Researcher: How does an antibody grip a helical surface crowded with arginines, whose charged tips sit on long, greasy stems? Our site is on an Apea-like HEPN domain-containing protein from Betaproteobacteria.

Target: MAFNAMYGGETDAGERSRVMSCVRRNMSERAAVRVLRQSTKSVDQILAIPPANLLLNRWDPKFRAASQRCAALYRNKAETAVGRLAGVAGVLYQIRCNLLHGSKDPRNERDRMLVKESLVVLNALLPELEAALV

Starting antibody Fv: VH: DVQLQESGPSLVKPSQTLSLTCSVTGDFITRHGWSWIRKFPGNRLEYMGYVSQKGKAIYNPSLKSRISITRDTSKNQYYLDLNSVTTEDTATYYCANLTLDYWGQGTLVTVSA VL: DIVLTQSPATLSVTPGNSVSLSCRASQSIRNNLHWYQQKSHESPRLLIKYANTLESGIPSRFRGRGRGTRFRLSINSVETEDFGMYFCQQDIGEIDTFGGGTKLEIK

A model of the two together, with the target as the first chain:
Amino acid sequence: MAFNAMYGGETDAGERSRVMSCVRRNMSERAAVRVLRQSTKSVDQILAIPPANLLLNRWDPKFRAASQRCAALYRNKAETAVGRLAGVAGVLYQIRCNLLHGSKDPRNERDRMLVKESLVVLNALLPELEAALV
Amino acid sequence: DVQLQESGPSLVKPSQTLSLTCSVTGDFITRHGWSWIRKFPGNRLEYMGYVSQKGKAIYNPSLKSRISITRDTSKNQYYLDLNSVTTEDTATYYCANLTLDYWGQGTLVTVSA
Amino acid sequence: DIVLTQSPATLSVTPGNSVSLSCRASQSIRNNLHWYQQKSHESPRLLIKYANTLESGIPSRFRGRGRGTRFRLSINSVETEDFGMYFCQQDIGEIDTFGGGTKLEIK
């Protein structure tokens, strides 16, 4: 089930890689472009400050590294539309991990923005991914 | 800023091949998919097909036996070939990006004996 | 093929008045409907994407609505530069299709 594959348990870079690979394997170029076209504003808001791995100390050099690599993939104009969208999926994975560990406060404005904008992106992404998996 | 410009003959005889070039400036053609669209007299628009970022072409089934869309990444150009034309292929031909946000100016091609 | 049917074919209006144009799809296209304007001697210009999202640089007097099979484009207080052809387009299928167009002309 595509939702469950993207909603895997928190472990390591392997889970992020599996989410990103799901997008790469199943999304057509046109579908990826449709998702990006609908979600660019939301992605840009999220990536103004790429989400941290909140299980790490803020002084850890890996504190934002995974989200920064995913953001770079999204911003790379030489990358395919599908590859850029895989980067977006990797960032959404980090936000989901942070929410599941209780690291986010719904009264915090940044946390509300991250939830709100992530839902905009997911609402564009999931119908296309589900259609591709049928 | 991306700009597209169509070029090719304005007059083609029936049964010949209509060949058009779209020159793209302001970005590399490998970064996007690219489309051909035509507008018939009477204002009917027809999507003809596209070439993907990976160079694969997808065609409107109504044209599939006659159409070829290709590209040359070294020239930053992509092409339309339409075989066995008839007077019903008289139209203004446009190149555009995959999502039809950016269009060329269009070129009128008349098919006449 | 997904057929888009636009109505009316021609719409005559005095500048300052408001108009509404219809586009119907032969099957559900969710919100994958886009509106274009084409003036004489110009290429089509994207006005509205995804049924209701105004493209950058397009005046706010243009508004799109609809989902599924029924869509409308509204123009509040038509201006003289608004006259021309209007097309709807869908991109949910592998091959895009266009409506037959509505000609907006001065009354």

Modeller: Every structure and outcome here is computed, and none has been tested experimentally. Numbering runs sequentially along each chain. The site centres on target Arg30, Arg34 and Arg37, with Glu29 and a loop around Thr80 nearby.

Researcher: Light-chain Ile92 grazes target Arg34. Gain, loss or no change from I92P?

Modeller: A large predicted loss, with no reliable placement on the target. Proline may distort the loop, whose neighbouring residues hydrogen-bond to the target through their backbone.

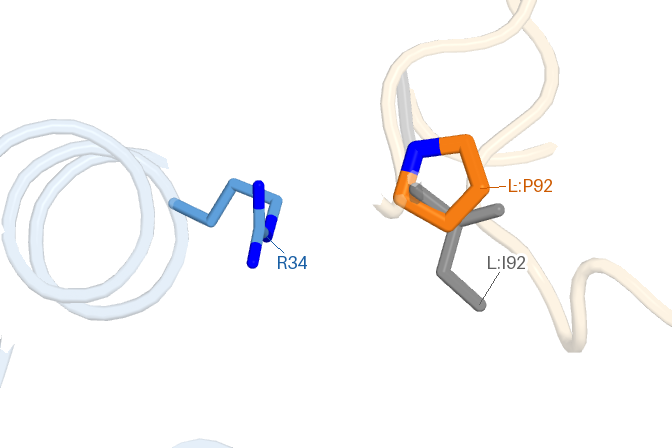
Light-chain I92P overlaid on the earlier pose near target Arg34, with the old side chain gray, the new orange and target residues blue. Throughout, dashed lines are the polar contacts of just the one model drawn; the description keeps to bonds found in a majority of the models.

Researcher: Light-chain Asn32 and Ile92 brush target Arg34, and light-chain Gly93 makes a backbone hydrogen bond to target Arg30. Light-chain Tyr50 bonds to target Arg34's backbone and lies against Arg37 and Gln38. Should I worry that light-chain N32L/Y50V/I92L/G93Y might wreck binding?

Modeller: Yes, binding is predicted to worsen sharply. No dependable complex emerges, and I can't single out one swap.

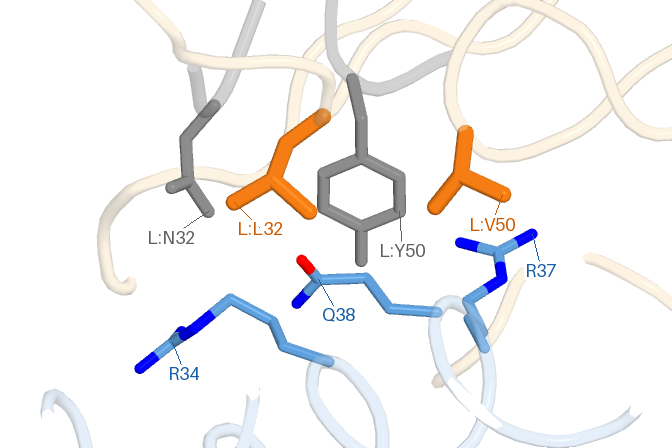
Light-chain Y50V and N32L with target Arg34, Arg37 and Gln38.

Researcher: Heavy-chain Gln53 touches target Thr80 and hydrogen-bonds to target Glu29 and the Ala81 backbone. Does Q53Y reduce binding?

Modeller: Yes, predicted binding falls, and the docking becomes uncertain. A bulky ring probably cannot reproduce the slender amide's fit against the target backbone.

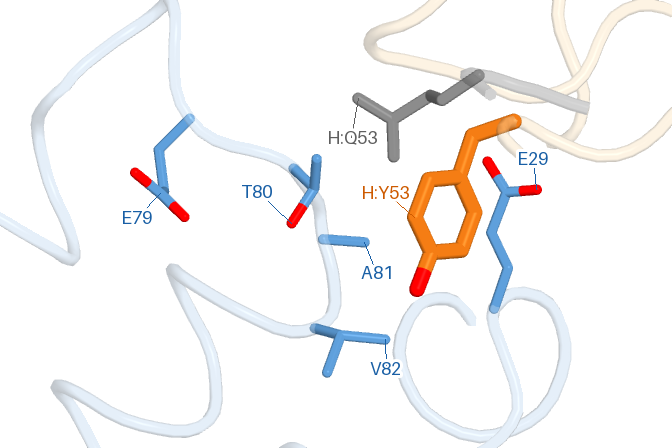
Heavy-chain Q53Y with target Glu29, Glu79, Thr80 and Ala81.

Researcher: Heavy-chain Tyr50 rests against target Arg30. Gain, loss or no change from Y50K?

Modeller: A large computed loss, without a trustworthy bound arrangement. Trading an aromatic surface for a positive charge beside arginine likely introduces repulsion.

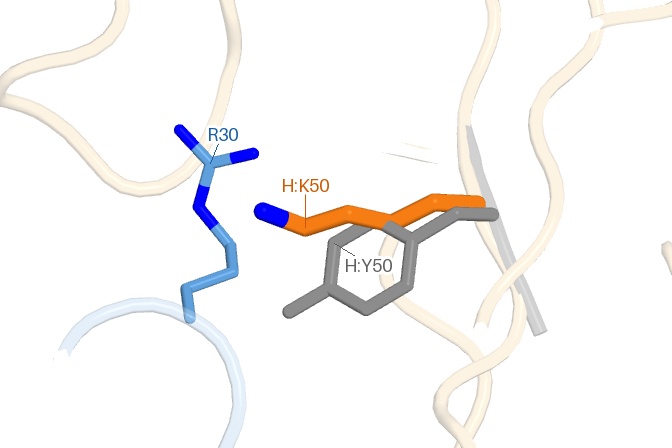
Heavy-chain Y50K overlaid on the earlier pose beside target Arg30.

Researcher: Heavy-chain Ser52 skims target Glu29, and light-chain His34 skims target Arg37. Light-chain Tyr50 and Gly93 bond to target Arg34 and Arg30. Should I worry about heavy-chain S52N with light-chain H34Y/Y50L/G93Y?

Modeller: Yes, expected binding is far worse, and the antibody finds no convincing position. Losing the ring or crowding the glycine site could contribute. The starting design remains our reference.

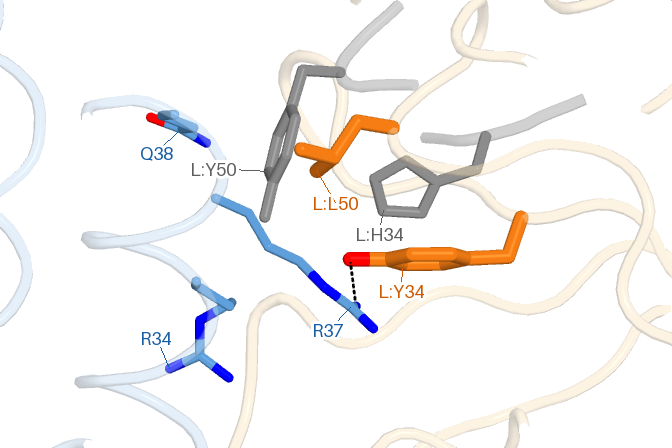
Light-chain Y50L and H34Y with target Arg34, Arg37 and Gln38.

Researcher: Light-chain Y50F removes the hydroxyl from the tyrosine that bonds to target Arg34's backbone. Does it reduce binding?

Modeller: No, predicted binding increases, and this becomes the reference. The hydrogen bond goes, but the ring still covers target Arg37 and Gln38. Perhaps the hydroxyl costs more to pull out of water than its bond repays.

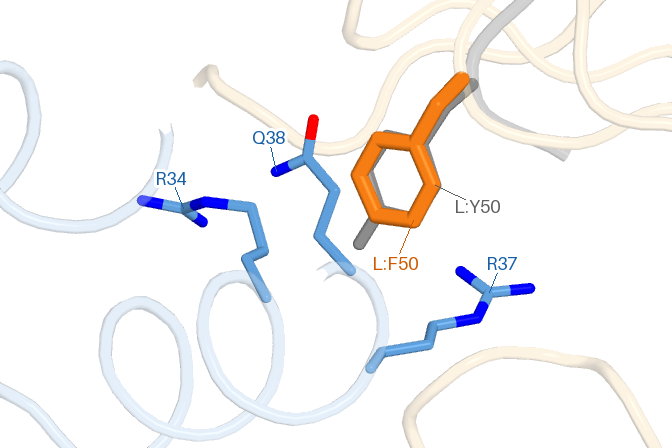
Light-chain Y50F with target Arg34, Arg37 and Gln38.

Researcher: Light-chain Asp96 forms a salt bridge with target Arg30. Gain, loss or no change from D96L?

Modeller: A predicted gain, carried into the reference. Leucine lies against target Arg30, which picks up hydrogen bonds from heavy-chain Tyr47 and the heavy-chain Leu98 backbone, though it loses contact with heavy-chain Tyr50. This arginine may prefer a nonpolar neighbour here, with its polar needs met elsewhere.

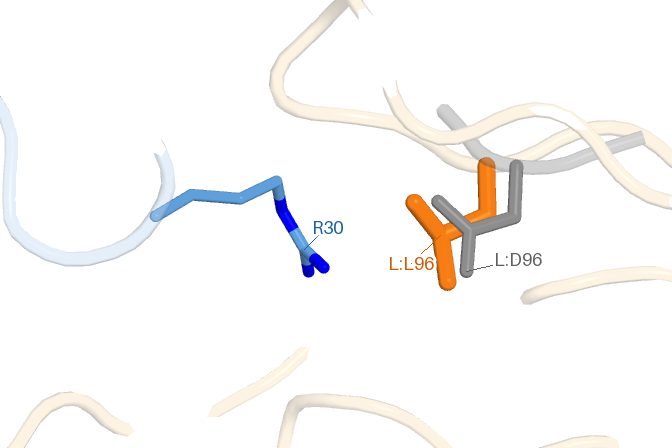
Light-chain D96L with target Arg30.

Researcher: Heavy-chain Leu98 contacts target Glu29, Arg30 and Val33. I'm worried L98M might wreck binding. Should I be?

Modeller: No, it seems to leave modelled binding alone, so the reference stands. Methionine keeps target Glu29 and Arg30 but loses Val33, while light-chain Asp91 gains a salt bridge to target Arg37. Such shifts may roughly cancel.

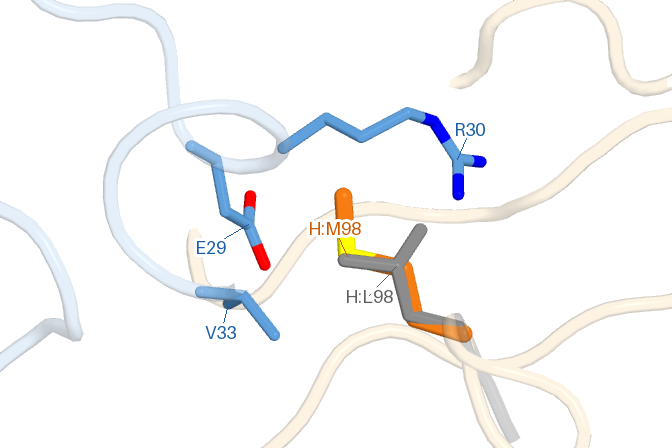
Heavy-chain L98M with target Glu29, Arg30 and Val33.

Researcher: Heavy-chain Arg31 sits against target Lys77, while heavy-chain Phe28 has no lasting contact. Light-chain Asn32 and Ile92 graze target Arg34, the former also Glu128. Does heavy-chain F28K/R31H with light-chain N32A/I92L reduce binding?

Modeller: No, it is predicted to increase it, giving a new reference. Heavy-chain His31 keeps the contact with target Lys77 without pairing positive charges, which may help. Heavy-chain Lys28 makes no steady contact, and both light-chain positions remain marginal. No swap is isolated, so the credit belongs to the set.

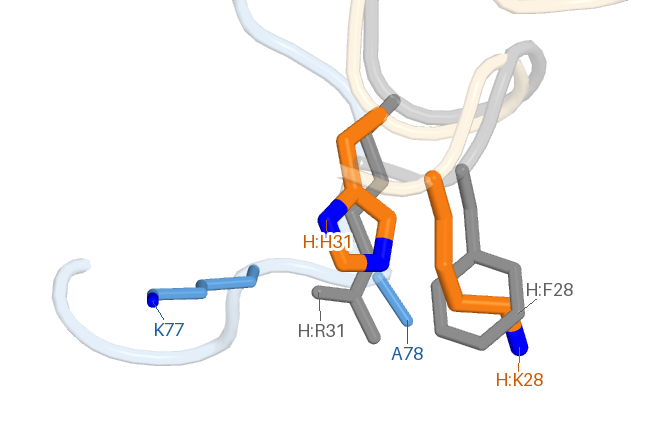
Heavy-chain R31H and F28K with target Lys77 and Ala78.

Researcher: Heavy-chain His31 meets target Lys77, and heavy-chain Gln53 bonds to target Glu29, Glu79 and Ala81. Light-chain Arg30 pairs with target Glu128, and light-chain Phe50 covers target Arg34, Arg37 and Gln38. Gain, loss or no change from heavy-chain H31Y/Q53V with light-chain R30K/F50S?

Modeller: A large predicted loss, leaving the interface unresolved. Removing the amide and the phenyl ring are plausible causes, though I can't separate the swaps.

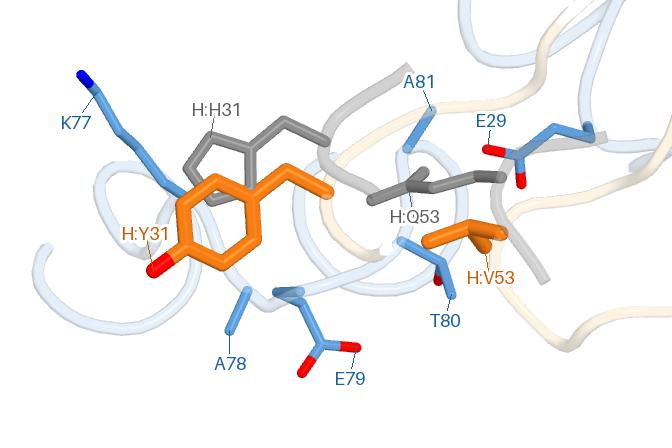
Heavy-chain Q53V and H31Y with target Glu29 and Lys77 through Ala81.

Researcher: Light-chain F50Y restores the hydroxyl on the ring over target Arg34, Arg37 and Gln38. Should I worry?

Modeller: Yes, binding is predicted to worsen. Tyrosine keeps target Arg37 and Gln38 but no longer rests on Arg34, again suggesting that the hydroxyl is a liability.

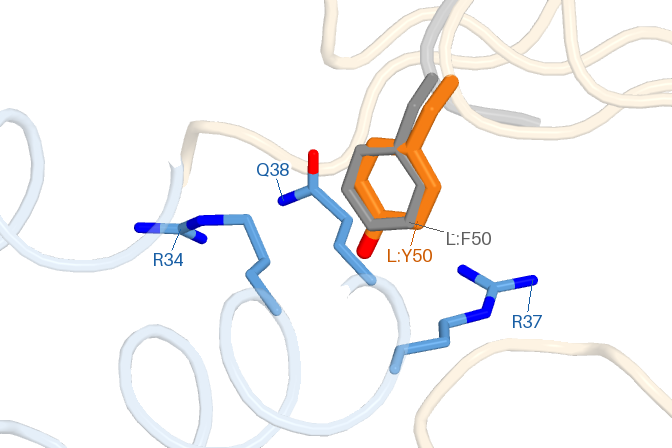
Light-chain F50Y with target Arg34, Arg37 and Gln38.

Researcher: Heavy-chain Gly33 skims target Glu29, and heavy-chain Asp101 forms a salt bridge with target Arg37. Light-chain Leu92 brushes target Arg34, and light-chain Leu96 meets target Arg30. Does heavy-chain G33R/D101V with light-chain L92M/L96E reduce binding?

Modeller: Yes, predicted binding drops steeply, with no credible complex to inspect. Losing the salt bridge, losing leucine packing or crowding the glycine site might each contribute.

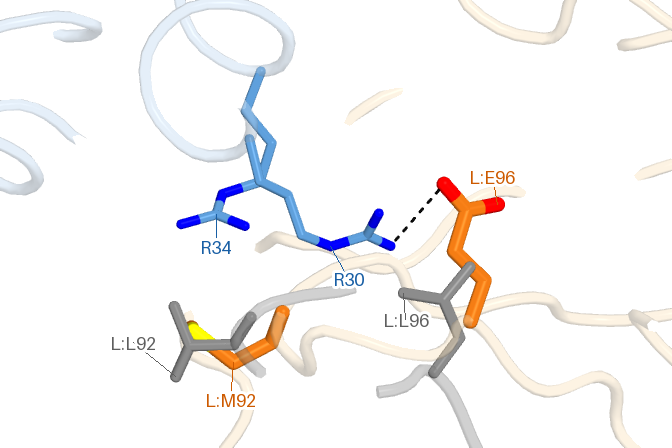
Light-chain L96E and L92M with target Arg30 and Arg34.

Researcher: Heavy-chain D101Y changes only that partner of target Arg37. Gain, loss or no change?

Modeller: A large computed loss, and the placement is unreliable. The salt bridge probably matters, although tyrosine's bulk could also be responsible.

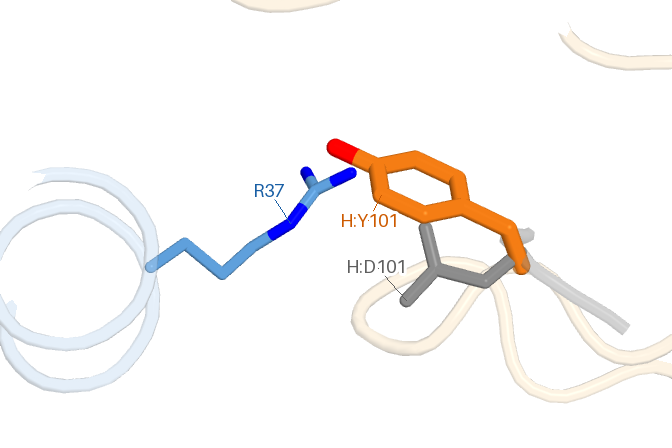
Heavy-chain D101Y overlaid on the earlier pose beside target Arg37.

Researcher: Heavy-chain His32 and Ser52 graze target Glu29, heavy-chain Thr99 touches target Arg37, and light-chain Arg30 pairs with target Glu128 near Arg34. Might heavy-chain H32Q/S52L/T99V with light-chain R30N wreck binding?

Modeller: No, predicted binding holds, and the reference stays. Heavy-chain Leu52 settles against target Glu29, and heavy-chain Val99 adds a backbone hydrogen bond to target Arg37. Heavy-chain Gln32 and light-chain Asn30 disengage, the latter shedding both a salt bridge and a like-charge encounter. Gains and losses may balance.

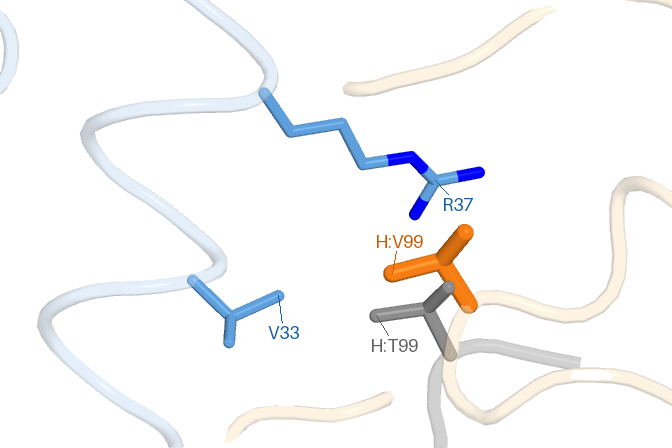
Heavy-chain T99V with target Val33 and Arg37.

Researcher: Heavy-chain Gly33 skims target Glu29, and heavy-chain Leu98 contacts target Glu29 and Arg30. Light-chain Lys49 brushes target Arg37, and light-chain Phe50 covers target Arg34, Arg37 and Gln38. Does heavy-chain G33L/L98F with light-chain K49D/F50Y reduce binding?

Modeller: Yes, predicted binding falls greatly. Yet light-chain Asp49 gains a salt bridge to target Arg37, and the other new side chains all sit against the target, so their contacts don't explain it. Hydrogen bonds lost by heavy-chain Gln53 may matter, as may the restored hydroxyl.

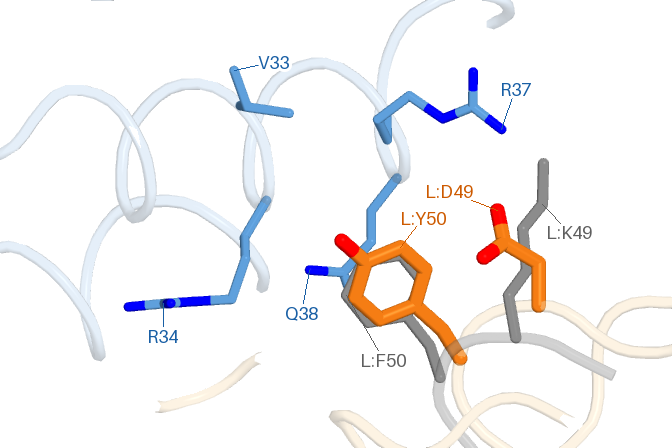
Light-chain F50Y and K49D with target Val33, Arg34, Arg37 and Gln38.

Researcher: Which design is best overall?

Modeller: The one carrying heavy-chain F28K/R31H and light-chain N32A/Y50F/I92L/D96L. It is predicted to bind far better than the start, with a confidently modelled interface.

Final sequence: VH: DVQLQESGPSLVKPSQTLSLTCSVTGDKITHHGWSWIRKFPGNRLEYMGYVSQKGKAIYNPSLKSRISITRDTSKNQYYLDLNSVTTEDTATYYCANLTLDYWGQGTLVTVSA VL: DIVLTQSPATLSVTPGNSVSLSCRASQSIRNALHWYQQKSHESPRLLIKFANTLESGIPSRFRGRGRGTRFRLSINSVETEDFGMYFCQQDLGEILTFGGGTKLEIK

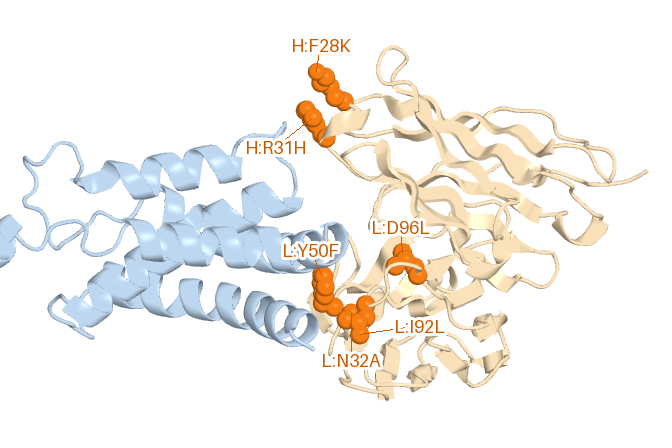
The final complex, with the target pale blue, the binder pale orange and side chains that differ from the start as orange spheres.

Researcher: What does this target want from a binder?

Modeller: The predictions favor different partners for different arginines. Target Arg30 suits nonpolar light-chain Leu96 and aromatic heavy-chain Tyr50, with leucine or methionine at heavy-chain 98. Target Arg37 pairs with the acids heavy-chain Asp101 and light-chain Asp91, while light-chain Phe50 lays a plain ring across target Arg34, Arg37 and Gln38. Heavy-chain Gln53 supplies an amide for the backbone around target Thr80. Histidine at heavy-chain 31 may suit target Lys77, though its support comes from a combined design.

They disfavor proline at light-chain 92, a hydroxyl on the ring at light-chain 50, lysine at heavy-chain 50, and tyrosine at heavy-chain 53 or 101.